User: What surface does this 70-residue minibinder cover on its target, a LexA repressor DNA-binding domain-containing protein?

Target: MKNNNPRPVAQRCEVFQNVFDILLFAGHATKPFTSHDIQECVMDASINTIQNYLADLKERGYIEKDSNRTYVATQFTKDLLNVEGKIKP

Starting binder: SRIEKIQKRVSGLDRERVEALKEGLMPLVASSDKADEEEVKKIVSSIFGVDAEERVKLIYELVNFIDEDN

The predicted pose of the binder on its target:
Amino acid sequence: MKNNNPRPVAQRCEVFQNVFDILLFAGHATKPFTSHDIQECVMDASINTIQNYLADLKERGYIEKDSNRTYVATQFTKDLLNVEGKIKP
Amino acid sequence: SRIEKIQKRVSGLDRERVEALKEGLMPLVASSDKADEEEVKKIVSSIFGVDAEERVKLIYELVNFIDEDN
Repeated sequence: MKNNNPRPVAQRCEVFQNVFDILLFAGHATKPFTSHDIQECVMDASINTIQNYLADLKERGYIEKDSNRTYVATQFTKDLLNVEGKIKP
Repeated sequence: SRIEKIQKRVSGLDRERVEALKEGLMPLVASSDKADEEEVKKIVSSIFGVDAEERVKLIYELVNFIDEDN
């Protein structure tokens, strides 16, 4: 709703690192993942914090729900990371 | 590192290139100026060689996602 002052550099970098690493995990995951999987494998944060990241990523089309508590990466994310090698020279 | 930790749990991850991509994009994220597509293209090309224009655009959109005010 409201526009805040620009975020501090450290905060922007922290958010980017968390988002990048979540997407890296999601794009290369061999099975649907949960917020617990992110906490265990990707970032040391509360489940609530992680769920907020996942909700944002879902809203933007980077991940999607697979079942009640599980997610998978969308093709958008896999293409971004070139996980399947489809985007070649 | 977190990427090394992620690598142990997934398959097909090219750690060196992914770390280089993350580290190369970080200055763009840290800048108060909005990154443009040419800056992203230089970084992506230096790591992956000549790449499809669609991947550059997808990475550009990710960088700019971080700058949203909400």

Reply: It covers a mostly helical surface, where the target's F16, V19, F20, L24 and L80 offer nonpolar contacts and its R12, D21, E40 and R60 offer charges. All structures and effects here come from computational prediction, not measurement.

User: Give a verdict on this step in the binder: R to K at position 2, I to A at position 3 and K to M at position 22. Tighter, looser or the same?

Reply: Far looser, by prediction. Originally, binder R2 and K22 form salt bridges with target D21, while binder I3 rests against target L24. The variant cannot be placed reliably, so its contacts are unknown, and no single edit can be blamed. The starting binder remains the parent sequence.

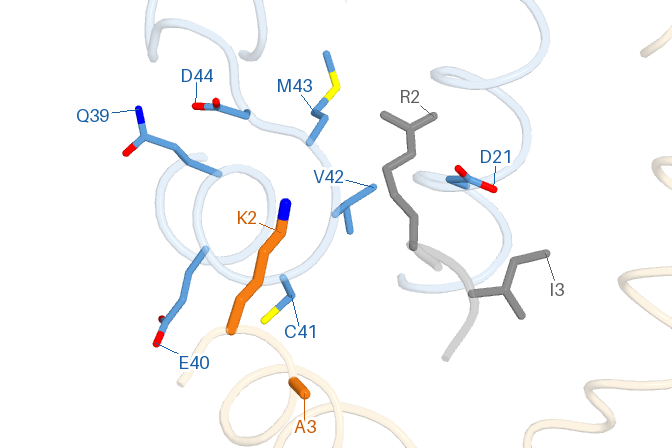
R to K at position 2 and I to A at position 3, overlaid on the earlier pose, with old side chains gray, new ones orange and target residues including D21, E40 and C41 blue. Here and below, any dashes link polar atoms that lie close in one sampled model; the discussion ignores those that don't recur across predictions.

User: Statement: L to F at position 62 would impair recognition of the target. True?

Reply: Not true; recognition is predicted to improve. In binder helix 4, leucine touches target Y62 and L80. Phenylalanine keeps both and also reaches target F16, V19, F20 and L23, suggesting that the ring fills a nonpolar hollow more completely. This edit enters the parent sequence.

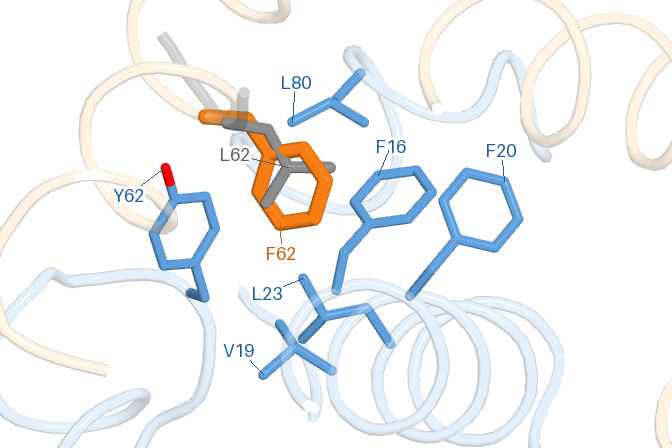
L to F at position 62, with target F16, V19, F20, L23, Y62 and L80.

User: In what direction, if any, would L to V at position 13 move binding?

Reply: Predicted binding stays about where it is. The shorter loop residue gives up target L24 but still meets target H28, so that extra reach seems dispensable. The parent sequence keeps leucine.

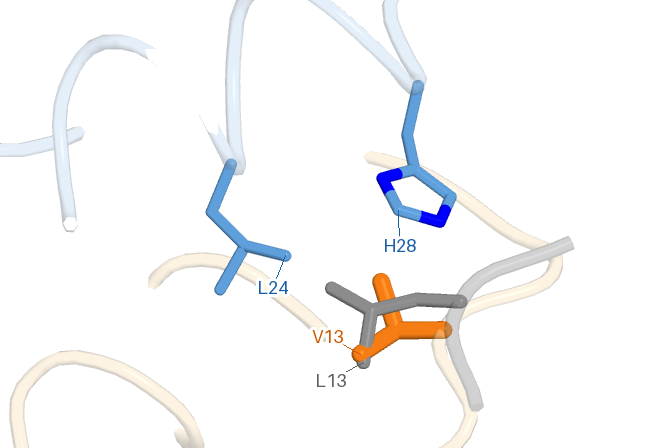
L to V at position 13, with target L24 and H28.

User: What's F to D at position 62 likely to do to binding?

Reply: It is expected to diminish it greatly. Aspartate makes a salt bridge with target R60 and a hydrogen bond to target Y62, but abandons the ring's contacts with target F16, V19, F20, L23 and L80. The polar links apparently cannot replace that nonpolar packing. Phenylalanine stays.

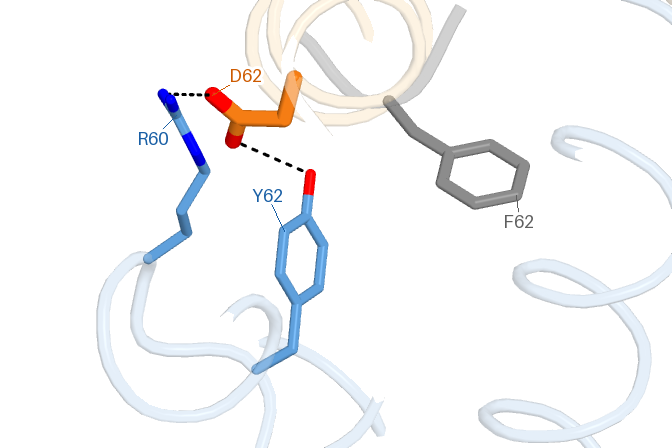
F to D at position 62, with target R60 and Y62 and the old binder overlaid on the new pose.

User: Your verdict on F to I at position 48: tighter, looser or the same?

Reply: Looser, as modelled. From binder helix 3, phenylalanine lies against target N82 and I87, whereas isoleucine only grazes target P89. Lost packing may matter, or isoleucine's branching near the backbone may suit the helix poorly. The edit is dropped.

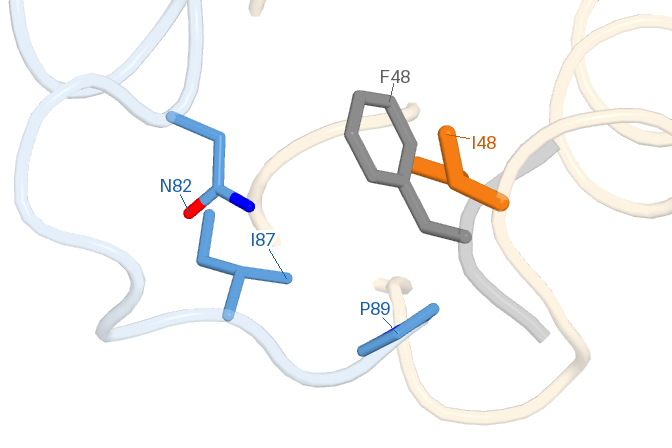
F to I at position 48, with target N82, I87 and P89.

User: A step combining R to F at position 17, K to Y at position 22 and D to F at position 67 would impair recognition. True or false?

Reply: False; computed recognition improves. In binder helix 2, F17 settles against target L81 and N82, where arginine made little contact. Binder Y22 keeps lysine's contacts with target F16 and F20 and hydrogen-bonds to target Q17, though the salt bridge to target D21 goes. In helix 4, binder F67 leans on target R12, which aspartate only brushed. Added aromatic packing plausibly helps, but the credit cannot be divided. All three edits join the parent sequence.

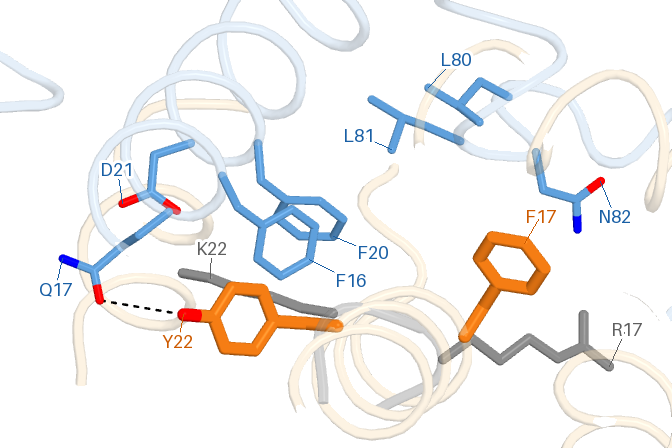
K to Y at position 22 and R to F at position 17, with target F16, Q17, F20, L81 and N82.

User: Which way, if any, would L to M at position 58 move binding?

Reply: Neither way to speak of, in the prediction. Methionine retains this helix 4 position's contacts with target F76 and D79 and adds target L80. Either nonpolar side chain seems adequate, and leucine stays.

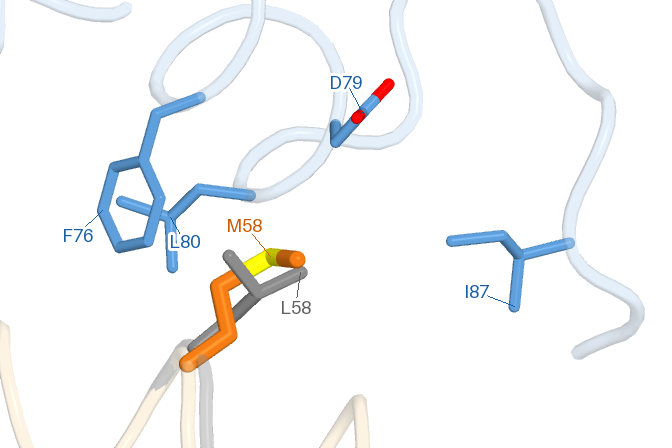
L to M at position 58, with target F76, D79, L80 and I87.

User: What's F to L at position 48 likely to do?

Reply: It is predicted to enhance binding. In the current parent sequence, phenylalanine only skims target P89, and leucine has no consistent target contact, so direct contacts don't explain the gain. Among shifts elsewhere, binder E54 now meets target I87. Leucine may suit helix 3 better than either phenylalanine or isoleucine, although isoleucine was tried in an earlier parent sequence. The edit is carried forward.

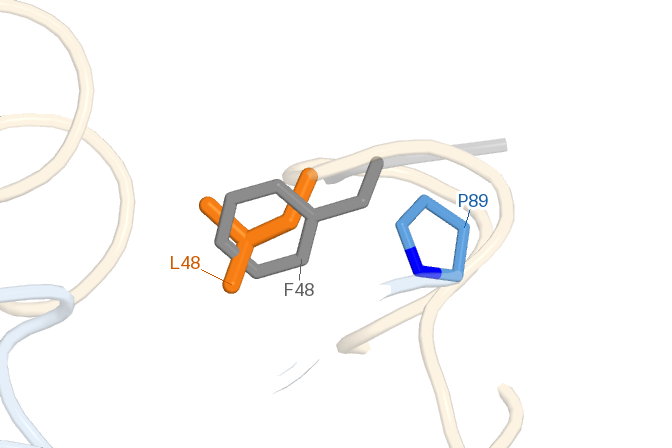
F to L at position 48, with target P89.

User: Tighter, looser or the same with Y to P at position 22?

Reply: Much looser, by prediction. Proline still touches target F20 but loses tyrosine's packing against target F16 and its hydrogen bond to target Q17. It also lacks the backbone hydrogen that helices use for bonding, so it may distort helix 2. Tyrosine stays.

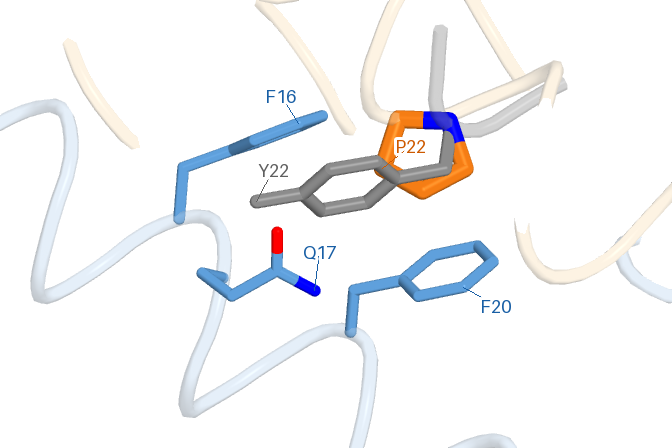
Y to P at position 22, with target F16, Q17 and F20.

User: Statement: F to L at position 65 would impair recognition. True?

Reply: True, modelled recognition suffers. From binder helix 4, the ring spans target V19, L57, R60 and Y62, while leucine reaches only the last two. It seems too small to cover the nonpolar part of this patch, and is not kept.

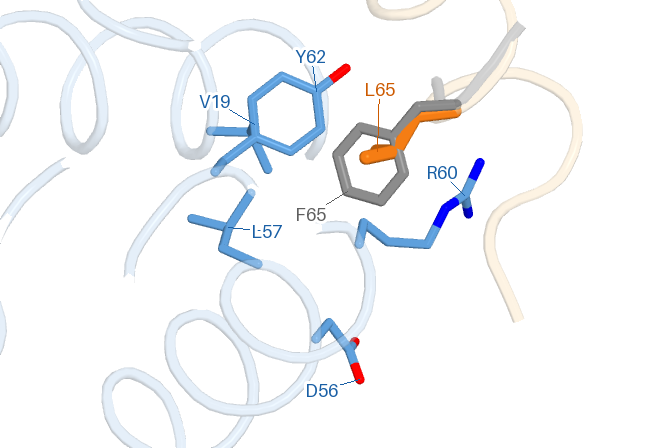
F to L at position 65, with target V19, L57, R60 and Y62.

User: In what direction, if any, would N to S at position 70 move binding?

Reply: No real direction; computed binding holds steady. The binder's last residue goes from glancing contact with target R7 to resting on target R12. A chain end is often mobile, which may explain why this matters little. The parent sequence is unchanged.

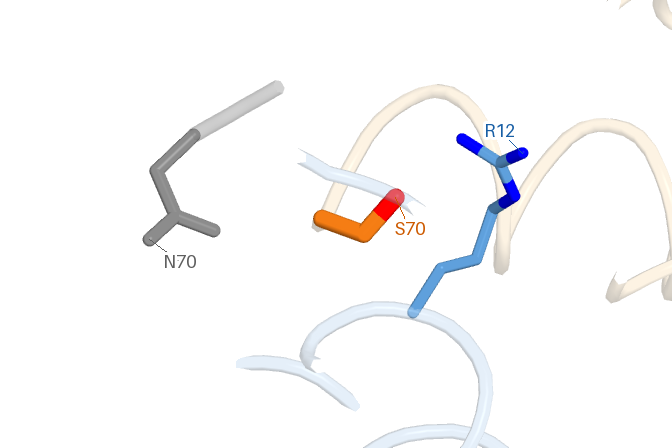
N to S at position 70, with target R12 and the old binder overlaid on the new pose.

User: What's I to A at position 66 likely to do?

Reply: A large drop in binding is expected. Isoleucine in binder helix 4 fits against target R12, F16 and V19, and alanine retains only F16 of these. Its lone methyl group probably leaves a gap in the interface. Isoleucine stays.

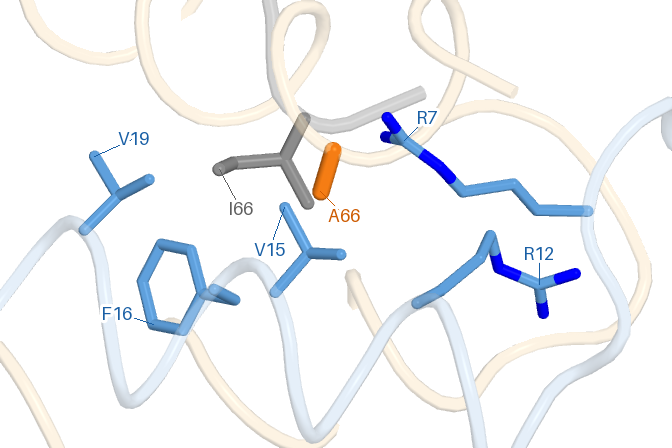
I to A at position 66, with target R12, F16 and V19.

User: Give a verdict on a step with G to A at position 12, F to R at position 17 and A to K at position 30.

Reply: Far looser, in the prediction. Binder position 12, in a loop, grazes target H28 either way. Binder R17 loses the ring's contact with target L81 and scarcely reaches target N82. Binder K30 presses on target C13, where alanine lightly touched target V9, R12 and C13. Lost packing and crowding are both plausible, but this step cannot separate them. None of the edits is kept.

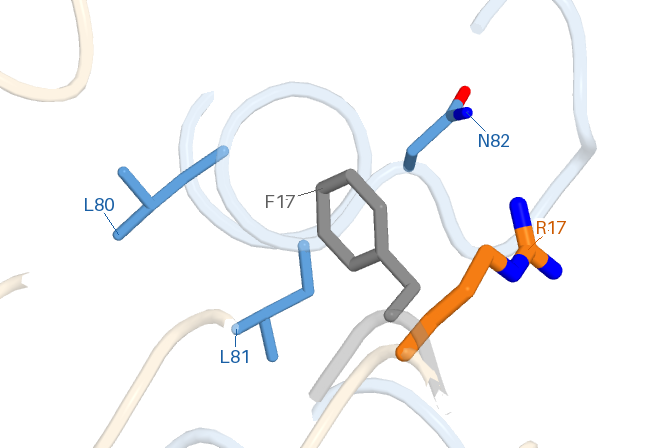
F to R at position 17, with target L80, L81 and N82.

User: Y to H at position 22 would impair recognition. True or false?

Reply: True, and the predicted loss is large. Histidine still meets target F16 and F20, but the hydrogen bond to target Q17 disappears. Tyrosine's longer reach and hydroxyl may matter, although other links also go, including the salt bridge from binder R9 to target E40. Tyrosine remains.

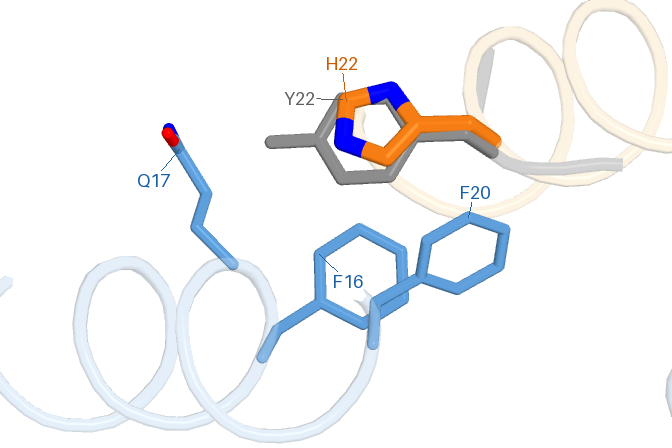
Y to H at position 22, with target F16, Q17 and F20.

User: Which way, if any, would E to D at position 68 move binding?

Reply: Downward, as computed. Both acids form a salt bridge from the binder's tail to target R60, so that contact alone doesn't explain it. The shorter aspartate might force small adjustments elsewhere to keep the pairing. Glutamate stays.

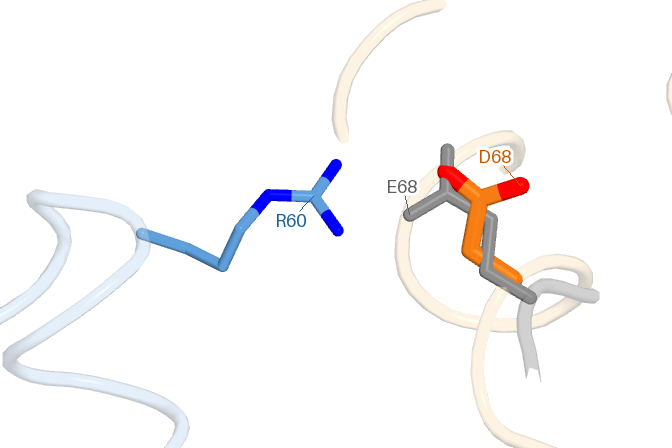
E to D at position 68, with target R60.

User: What are F to W at position 65, E to K at position 68 and D to N at position 69 likely to do together?

Reply: They are predicted to diminish binding. Binder W65 keeps phenylalanine's partners and adds target D56, while binder position 69 only brushes target R7 before and after. Binder K68 loses the salt bridge to target R60, whose positive charge it now shares. That reversal is a reasonable suspect, though it is not isolated. The parent sequence stands.

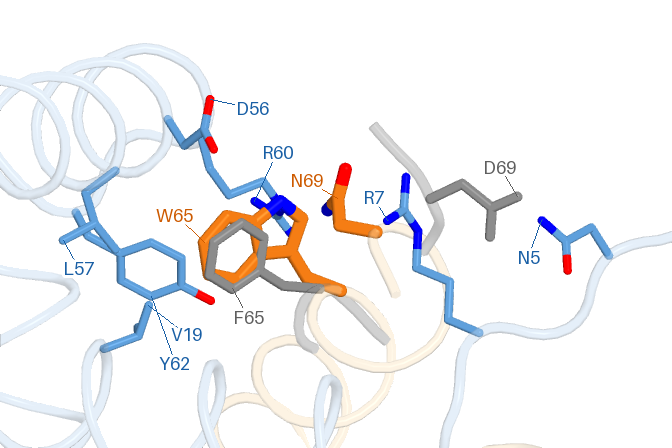
F to W at position 65 and D to N at position 69, with target R7, V19, D56, L57, R60 and Y62.

User: Your verdict on F to W at position 67: tighter, looser or the same?

Reply: Looser, as modelled. Either ring lies against target R12, leaving no clear local explanation. The bulkier one may shift helix 4, since binder E54 and L58 lose target I87 and L80, respectively. Phenylalanine stays.

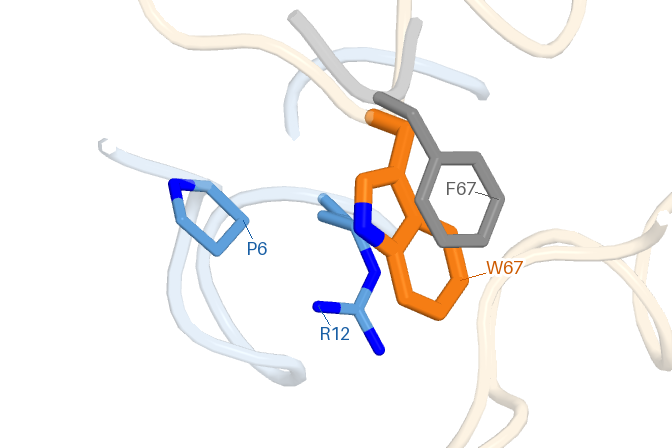
F to W at position 67, with target P6 and R12.

User: Statement: A to L at position 30 would impair recognition. True?

Reply: True; predicted recognition falls sharply. Alanine at the end of binder helix 2 sits lightly beside target V9, R12 and C13. Leucine pushes against target C13, and neighbouring binder V29 loses its own contact there, suggesting too little room for a large side chain. Alanine stays.

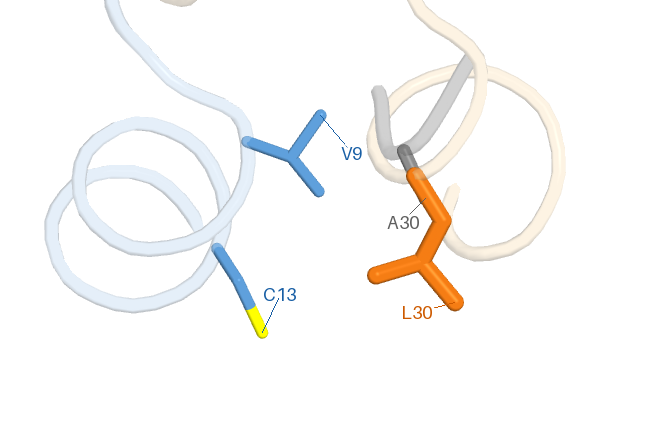
A to L at position 30, with target V9 and C13.

User: In what direction, if any, would V to F at position 29 move binding?

Reply: Downward, by prediction. This helix 2 position keeps its backbone hydrogen bond to target R12 and its packing with target R12 and F16, but loses target C13. Compact valine seems the better fit, and is retained.

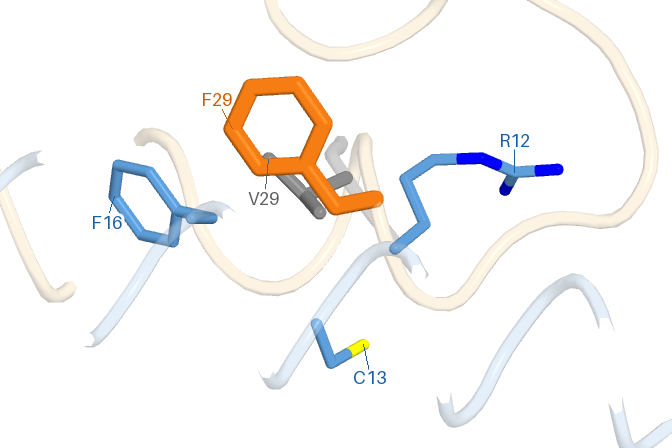
V to F at position 29, with target R12, C13 and F16.

User: Which design comes out best overall?

Reply: The best is the current parent sequence: SRIEKIQKRVSGLDREFVEALYEGLMPLVASSDKADEEEVKKIVSSILGVDAEERVKLIYEFVNFIFEDN

It carries R to F at position 17, K to Y at position 22, F to L at position 48, L to F at position 62 and D to F at position 67. Its predicted binding is far better than the starting binder's, and its interface is modelled with confidence.

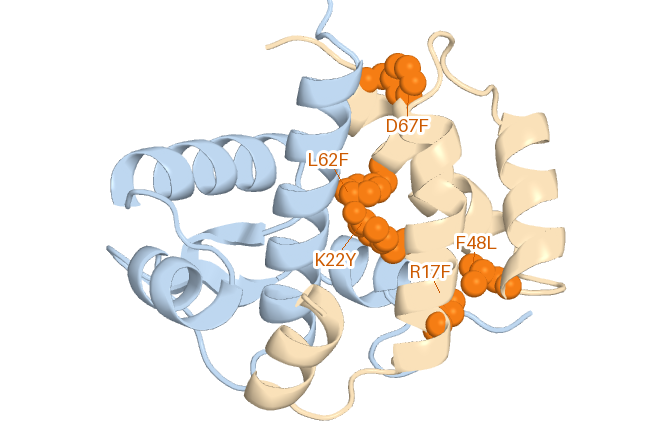
The whole final complex, with the target pale blue, the binder pale orange and side chains that differ from the start as orange spheres.

User: What does this target want from a binder?

Reply: The predictions favor thorough coverage of the nonpolar surface around target F16, V19 and F20. Binder helix 4 supplies much of it, with phenylalanine preferred over leucine at positions 62 and 65, and isoleucine strongly preferred over alanine at 66. In helix 2, they favor tyrosine at 22, which combines packing with a hydrogen bond to target Q17, and compact valine and alanine at 29 and 30, beside target C13. Binder F17 and F67 are favored as part of a group with Y22. Glutamate suits binder position 68, opposite target R60, and leucine suits position 48, apparently indirectly.

In the binder, the predictions argue against aspartate at 62, proline or histidine at 22, isoleucine at 48, a shorter acid at 68, and extra bulk at 29, 30 or 67. Larger side chains appear to help only where the target has room for them.